Interviewer: The target is an HTH iclR-type domain-containing protein: MHTAVAQTSIRNYQRMKTTGELGRVQQEIMDVIGAFPHDYSLQEIAQASGLAINTVSGRVNELRAKGQLEQGPSRPCKVTGRTIRPVRRPSPQRSLF

The starting design is an 81-residue minibinder: MSEEERAGFQAFLFGGESERARKYRKKFLSMSASELAEAFKDDPELLRIGLSTFEMALEEDPDNEEAQKAAAKLREIIAAM

Predicted starting complex, target first:
Amino acid sequence: MHTAVAQTSIRNYQRMKTTGELGRVQQEIMDVIGAFPHDYSLQEIAQASGLAINTVSGRVNELRAKGQLEQGPSRPCKVTGRTIRPVRRPSPQRSLF
Amino acid sequence: MSEEERAGFQAFLFGGESERARKYRKKFLSMSASELAEAFKDDPELLRIGLSTFEMALEEDPDNEEAQKAAAKLREIIAAM
């Protein structure tokens, strides 16, 4: 079983629903996160947005499949203290010509 | 399975809270692992995406009963495939 098949399924789902309520929620999450390198756990996003954590998890998976979010280094969650892998916008391309 | 059914199951598996997602959560949880394994035989990765959704939520919210039930069902289906 390949991750590529999972990504294809996520992209197909997003194509069918991207402009509706799911797209609005995705944008809400992107607005919470802000620019690299600011990172957020799912619980931190849920607290800031008011969304249920299952919804946040689903939208974050979609945003990661789109390449709009990535996981950053593990750290303690500011809400729960549990070690988590936060998400952030991807690193901008470095100007290291 | 029809594209409509697939979209409904995807809405649930990806953590949606819409009326359609809730309908398909009920359907998903009521079907046997064998029925679901057959229904998803051509796209087993959708089940793994769904499992990822609920496991990520549980990693950060381990007392989440909805996610616990969904993840347990998904593990059962994948094991039956």
């Amino acid at each position: 079983m390949h991750t590529a098949v999972a990504q294809t399924s996520i992209r197909n789902y997003q194509r069918m629903k991207t402009t509706g309520e799911l797209g609005r929620v995705q944008q809400e999450i992107m607005d919470v996160i802000g620019a690299f390198p600011h990172d957020y756990s799912l619980q931190e996003i849920a607290q800031a947005s008011g969304l249920a954590i299952n919804t946040v998890s689903g939208r974050v998976n979609e945003l990661r499949a789109k390449g709009q979010l990535e996981q950053g280094p593990s750290r303690p969650c500011k809400v729960t203290g549990r070690t988590i892998r936060p998400v952030r916008r991807p690193s901008p391309q470095r100007s290291l010509f | 399975m029809s594209e409509e059914e697939r979209a409904g199951f995807q809405a649930f598996l990806f953590g949606g809270e819409s009326e359609r997602a809730r309908k398909y959560r009920k359907k998903f949880l009521s079907m046997s692992a064998s029925e679901l394994a057959e229904a998803f035989k051509d796209d087993p990765e959708l089940l793994r995406i769904g499992l990822s959704t609920f496991e990520m939520a549980l990693e950060e919210d381990p007392d989440n009963e909805e996610a616990q039930k969904a993840a347990a069902k998904l593990r059962e289906i994948i094991a039956a495939m």

Where do they meet?

Designer: Mostly along the target's helices. The binder's first helix lies against target Tyr13, while its fourth runs from target Ser9 and Ile10 past Asn54 and Ser57 to Leu42 and Ile84. All structures and binding changes here are computed by a structure prediction model, not measured.

Interviewer: In helix 4, binder Glu60 hydrogen-bonds to target Ser41 and the Leu42 and Gln43 backbone, while neighboring Asp61 touches target Ile53. True or false: Glu60Val/Asp61Val changes predicted binding very little.

Designer: False; predicted binding deteriorates sharply, and the binder cannot be placed reliably. Valine's side chain cannot make those hydrogen bonds, a likely cause, though the two substitutions aren't separated.

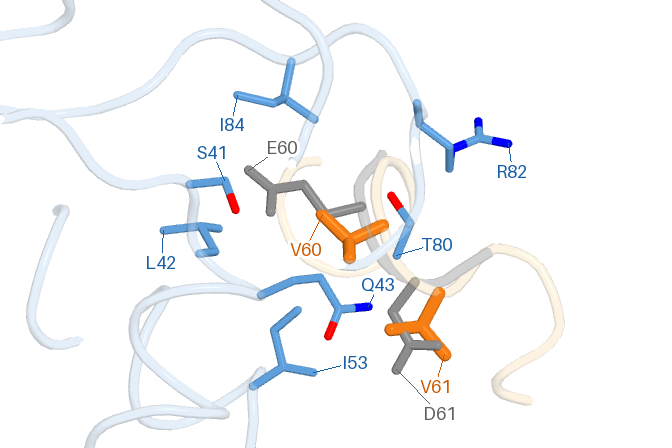
Glu60Val/Asp61Val near target Ser41, Leu42, Gln43 and Ile53, with old side chains gray, new ones orange and target residues blue. Each close-up shows one of several predicted models, with close polar atoms joined by dashes; only those that persist from model to model count as bonds in the text.

Interviewer: Binder Glu66, in helix 5, hydrogen-bonds to target Asn54. What does Glu66Ile do to predicted affinity?

Designer: Lowers it. Isoleucine makes no lasting contact, and the binder shifts, gaining contacts through helix 1 but losing others, including Glu60's bond to target Ser41. The polar link may help keep the binder aligned.

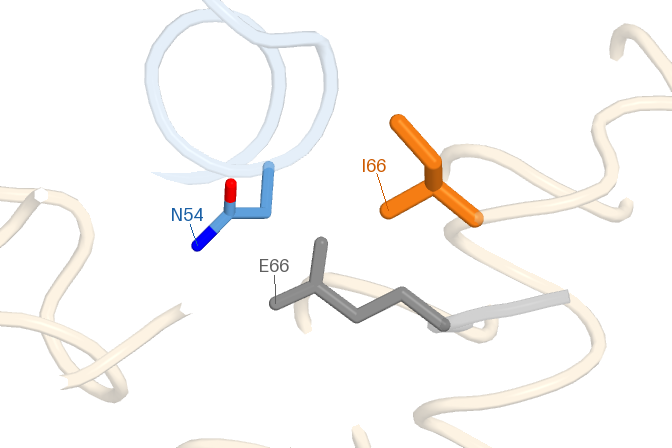
Glu66Ile beside target Asn54.

Interviewer: Binder Phe54, in helix 4, rests against the target's Asn54. Does Phe54Tyr improve predicted binding?

Designer: Yes, and this variant becomes the working design. Tyrosine rests against the same asparagine, so the contacts don't explain the gain, though a ring bearing a hydroxyl may better suit that polar neighbor.

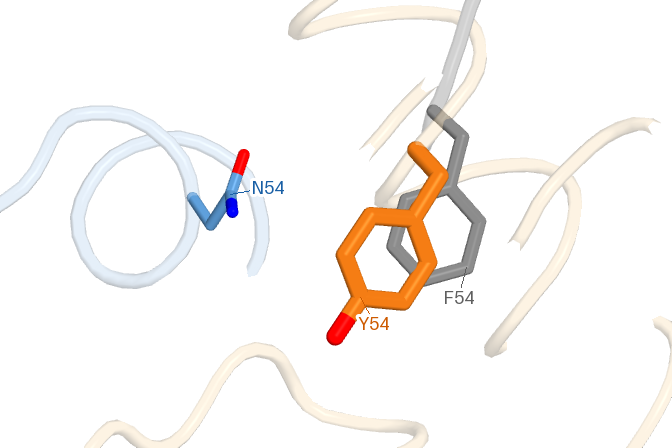
Phe54Tyr beside target Asn54.

Interviewer: Binder Gly16, in a loop, grazes target Thr55, and Arg22 in helix 2 has no stable contact. After Gly16Glu/Arg22Lys, is the binder expected to bind more or less avidly?

Designer: More avidly, it seems, and both carry forward. Glu16 hydrogen-bonds to target Tyr13 and forms a salt bridge with target Lys17, although some helix 4 packing is lost. The charge pairing plausibly helps, but Lys22, still away from the interface, could contribute.

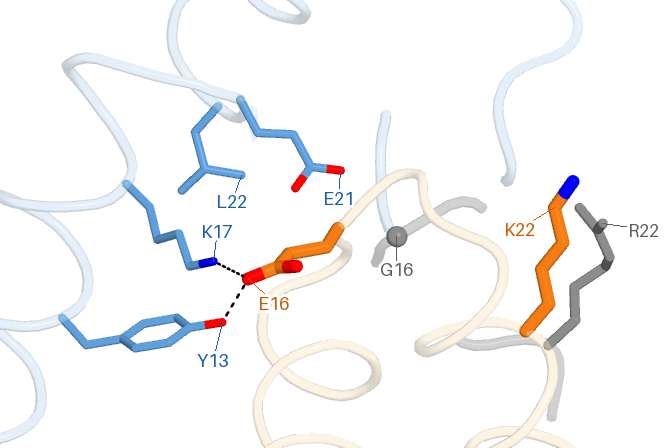
Gly16Glu/Arg22Lys with target Tyr13, Lys17, Glu21 and Leu22.

Interviewer: Binder Phe14, in helix 1, lies against target Ile10, Tyr13 and Gln14, and Thr53 in helix 4 against target Asn54. Their backbones bond to target Arg59 and Ser57, respectively. True or false: Phe14Ala/Thr53Gly hardly changes modelled binding.

Designer: False; modelled binding is far weaker, with no dependable arrangement of the pair. Alanine removes a broad nonpolar surface and glycine tends to loosen helices, so either could be responsible.

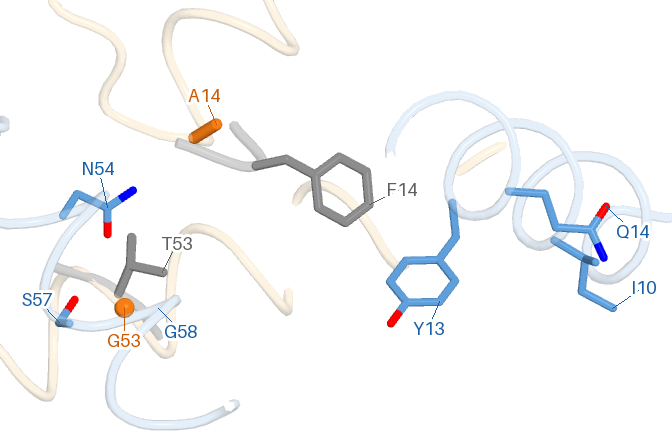
Phe14Ala/Thr53Gly with target Ile10, Tyr13, Gln14, Asn54 and Ser57.

Interviewer: Binder Glu16 pairs with target Lys17, Arg20 in helix 2 has no regular partner, and loop residue Asp61 now touches target Thr80 and pairs with target Arg82. What does Glu16Ser/Arg20Met/Asp61Pro do to computed affinity?

Designer: Lowers it greatly, leaving the docking uncertain. Removing the acids that face those positive charges may be the cause, and proline could also distort its loop.

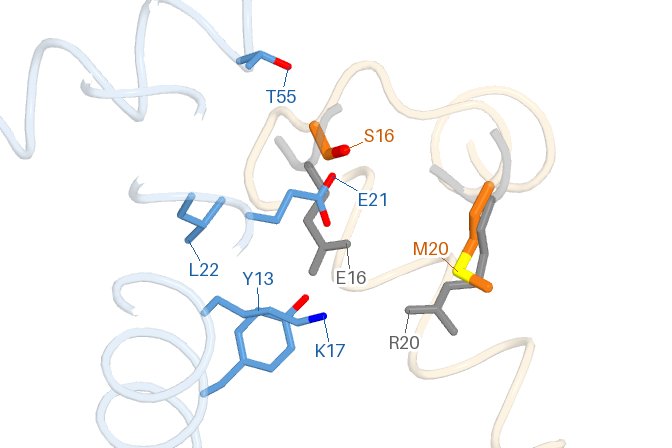
Glu16Ser/Arg20Met with target Tyr13, Lys17 and Glu21.

Interviewer: Binder Glu16 engages target Tyr13 and Lys17, binder Tyr54 now hydrogen-bonds to target Asn54, and Ala57 in helix 4 touches target Ile53. Does Glu16Tyr/Tyr54Leu/Ala57Phe improve predicted binding?

Designer: No, it makes predicted binding much worse, and no convincing complex emerges. Lost polar bonds and crowding at position 57 are both plausible reasons.

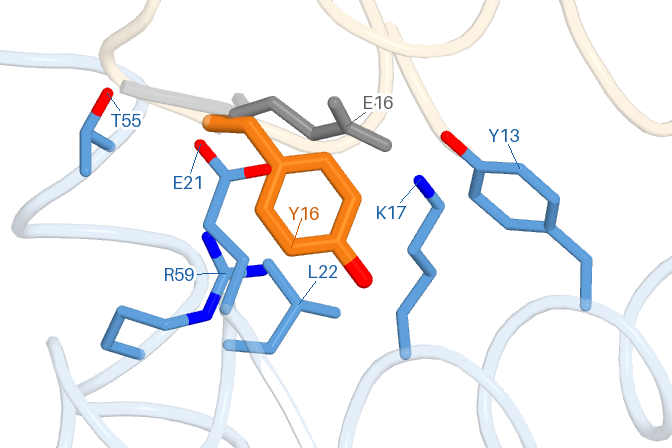
Glu16Tyr with target Tyr13, Lys17, Leu22 and Arg59.

Interviewer: Take binder Ala57 alone, against target Ile53. After Ala57Met, is modelled binding more or less avid?

Designer: Much less avid, it seems, again without a trustworthy placement. This suggests the helix sits too close to the target for a large side chain, which would fit the phenylalanine variant too.

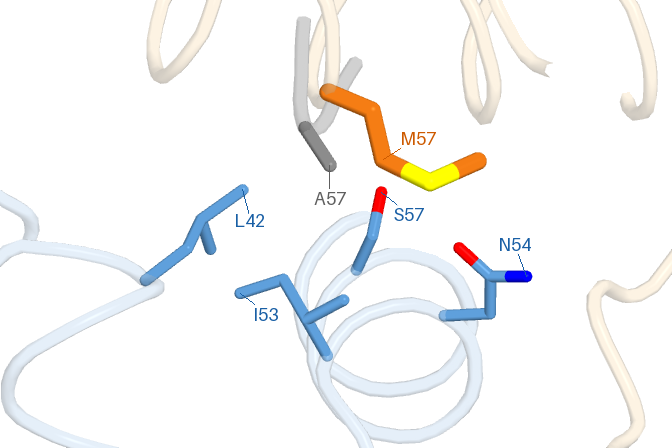
Ala57Met among target Leu42, Ile53, Asn54 and Ser57.

Interviewer: Binder Arg20 has no persistent target contact. True or false: compared with the working design, Arg20Ile changes predicted binding very little.

Designer: False; predicted binding deteriorates, so arginine stays. Isoleucine has no persistent contact either, and the contacts leave the loss unexplained.

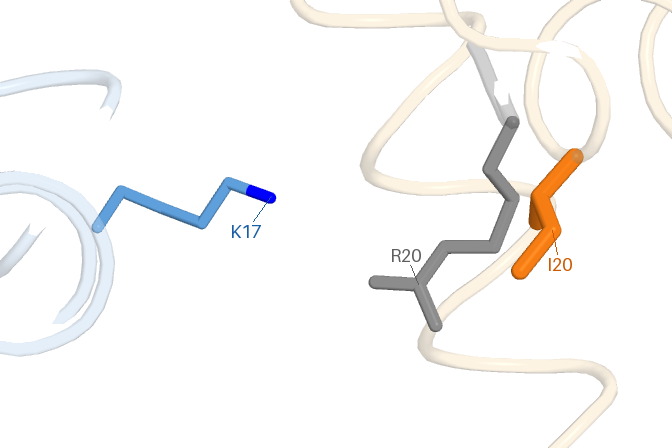
Arg20Ile with target Lys17.

Interviewer: Binder Ala39, in helix 3, is off the interface. What does Ala39Leu do to expected affinity?

Designer: Nothing meaningful; predicted affinity holds steady, and the substitution isn't kept. Leucine also stays clear of the target, and some added helix 4 packing brings no evident benefit.

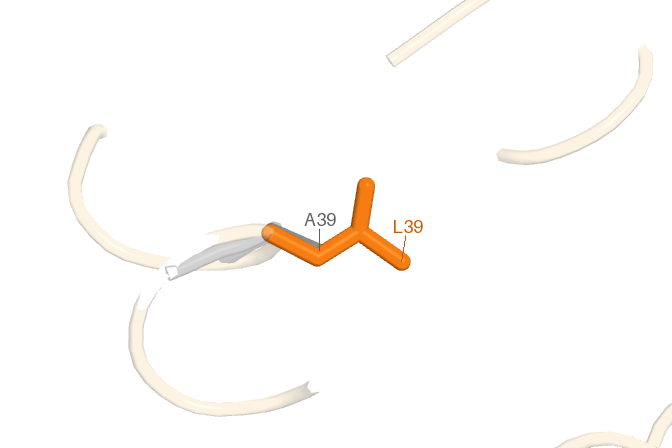
Ala39Leu, with no target residue near enough to draw.

Interviewer: Binder Glu16 contacts target Tyr13 and Lys17. Its loop neighbor Glu17 touches target Leu51 and bonds through its backbone to target Glu21. Does Glu16Ala/Glu17Phe improve computed binding?

Designer: No, computed binding is far worse. Both new residues only brush target Thr55, with Ala16 also skimming target Arg59. The loop probably benefits from polar side chains beside this partly charged surface.

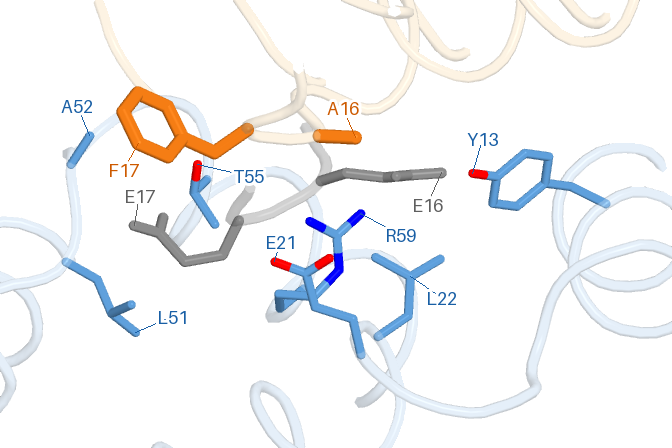
Glu16Ala/Glu17Phe with target Tyr13, Glu21, Leu51, Thr55 and Arg59.

Interviewer: Binder Phe14 covers target Ile10, Tyr13 and Gln14, Ile49 in helix 4 also meets target Ile10, and binder Arg20 has no partner. After Phe14Leu/Arg20Ile/Ile49Val, is predicted binding more or less avid?

Designer: More avid, it seems, and all three enter the working design. Leu14 retains contact with target Tyr13 and the backbone bond to target Arg59, while Val49 still meets target Ile10. Binder Thr53 now nestles against target Ser57 and Gly58, so smaller nonpolar side chains may let helix 4 settle closer. Arg20Ile alone is unfavorable, which points toward the other two without isolating either.

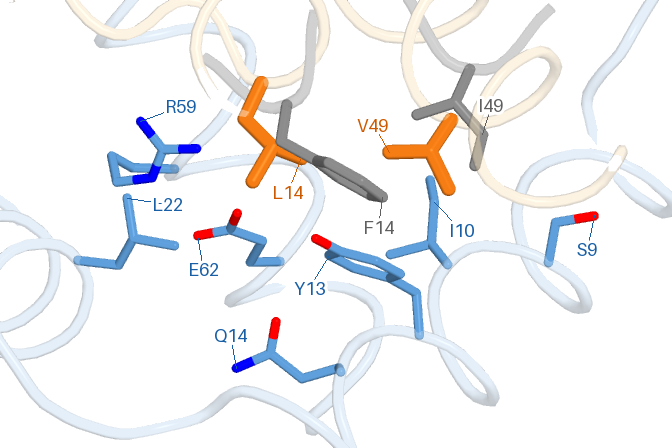
Phe14Leu/Ile49Val with target Ile10, Tyr13, Gln14 and Arg59.

Interviewer: Binder Glu55 sits within helix 4, without a sustained target contact. True or false: Glu55Pro leaves modelled binding much the same.

Designer: False; modelled binding falls steeply. Proline doesn't engage the target either, and packing is lost between binder Thr53 and target Ser57, and between binder Met56 and target Asn61. Lacking a backbone amide hydrogen, proline probably disrupts the helix that positions those neighbors.

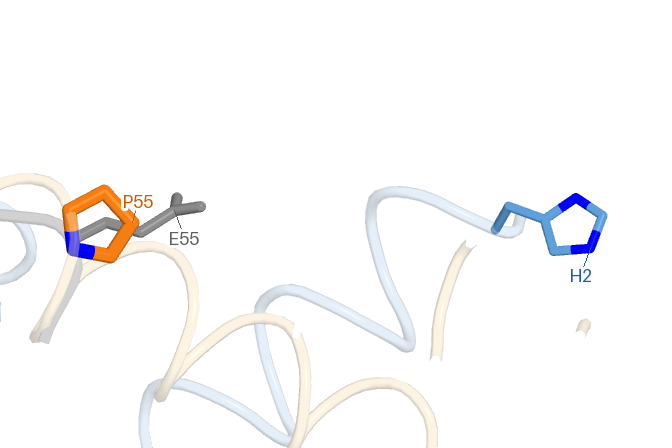
Glu55Pro with target His2.

Interviewer: Binder Met56, in helix 4, lies against target Leu42 and Asn61, and binder Glu60 bonds to target Ser41, Leu42 and Gln43. What does Met56Asp/Glu60Gln do to predicted affinity?

Designer: Lowers it a great deal, and the binder shifts. Asp56 scarcely reaches the target. Gln60 keeps the bond to the target's Leu42 backbone but loses those to Ser41 and Gln43. A short acid likely cannot replace methionine's packing, and a neutral amide may suit that backbone less than a carboxylate does.

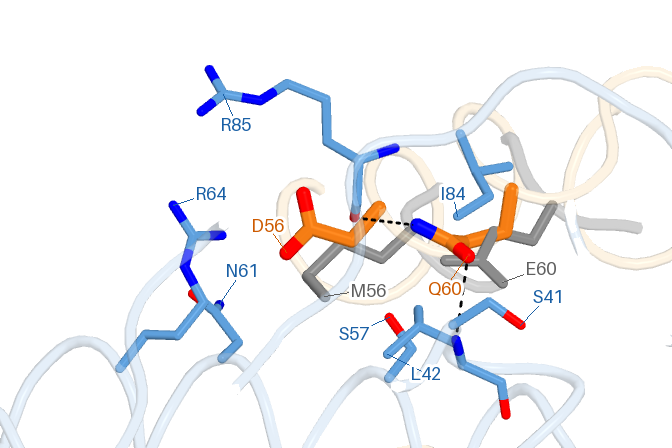
Met56Asp/Glu60Gln with target Ser41, Leu42, Asn61 and Ile84.

Interviewer: Binder Leu46, in helix 4, touches target Tyr13, while binder Met56 and Glu60 both meet target Leu42. Does Leu46Tyr/Met56His/Glu60Ser improve expected binding?

Designer: No, it is predicted to be much worse, with no reliable docking. Serine is probably too short for glutamate's bonds, though either new ring could also fit poorly.

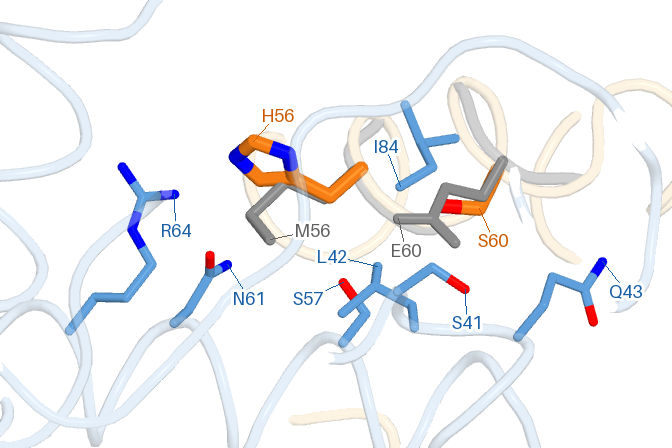
Met56His/Glu60Ser with target Ser41, Leu42, Gln43 and Asn61.

Interviewer: Binder Ser52, in helix 4, hydrogen-bonds to target Asn61. After Ser52Gln, is computed binding more or less avid?

Designer: Apparently neither; it looks unchanged, and serine stays. Glutamine preserves the bond and adds packing against the same asparagine, suggesting either polar side chain serves.

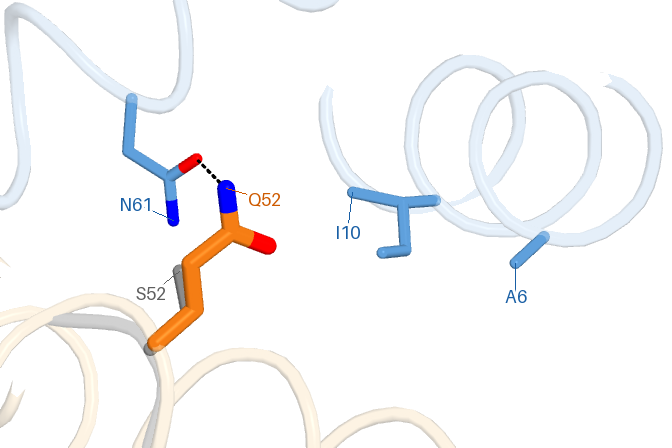
Ser52Gln with target Ala6, Ile10 and Asn61.

Interviewer: Binder Gln10, in helix 1, lies against and hydrogen-bonds to target Tyr13. In helix 4, Arg48 grazes target Ser9 and binder Ser52 bonds to target Asn61. True or false: Gln10Tyr/Arg48Val/Ser52Met changes predicted binding very little.

Designer: False; predicted binding deteriorates severely. Tyr10 and Val48 make no lasting contact, and Met52 only skims target Ser57 and Asn61. The missing hydrogen bonds are a likely reason, but the three effects can't be separated.

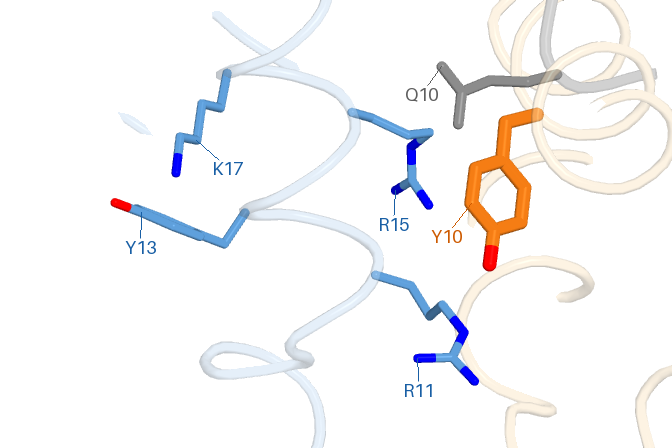
Gln10Tyr with target Arg11, Tyr13, Arg15 and Lys17.

Interviewer: Which design comes out best overall?

Designer: The one carrying Phe14Leu/Gly16Glu/Arg20Ile/Arg22Lys/Ile49Val/Phe54Tyr: MSEEERAGFQAFLLGEESEIAKKYRKKFLSMSASELAEAFKDDPELLRVGLSTYEMALEEDPDNEEAQKAAAKLREIIAAM

Its predicted binding is far better than the starting design's, and its interface is modelled with confidence.

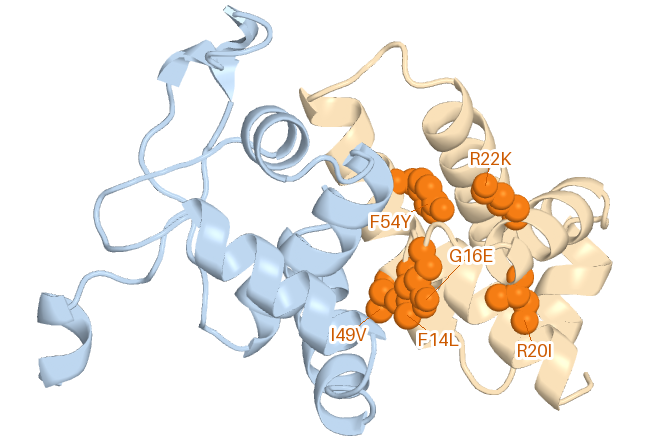
The final complex, with the target pale blue, the binder pale orange and side chains that differ from the start as orange spheres.

Interviewer: So what does this target want from a binder?

Designer: The predictions favor an unbroken helix 4, with glutamate at binder position 60 bonding to target Ser41 through Gln43, and a nonpolar side chain like Met56 against target Leu42. Both preferences rest on combined substitutions. Single substitutions support a small alanine at 57 beside target Ile53, and tyrosine at 54 and glutamate at 66 near target Asn54. At 52, serine or glutamine can bond to target Asn61.

Around target Ile10 and Tyr13, grouped substitutions favor modest nonpolar side chains, binder Leu14 and Val49, alongside polar Gln10. They also favor glutamates at binder positions 16 and 17, although in the final model these lie against target Leu22 and Ala52, so the salt bridge to target Lys17 may not be essential.

The predictions argue against bulk at 57, proline within helix 4, cutting 14 and 53 back to alanine and glycine together, and trading the interface's hydrogen-bonding side chains for nonpolar ones.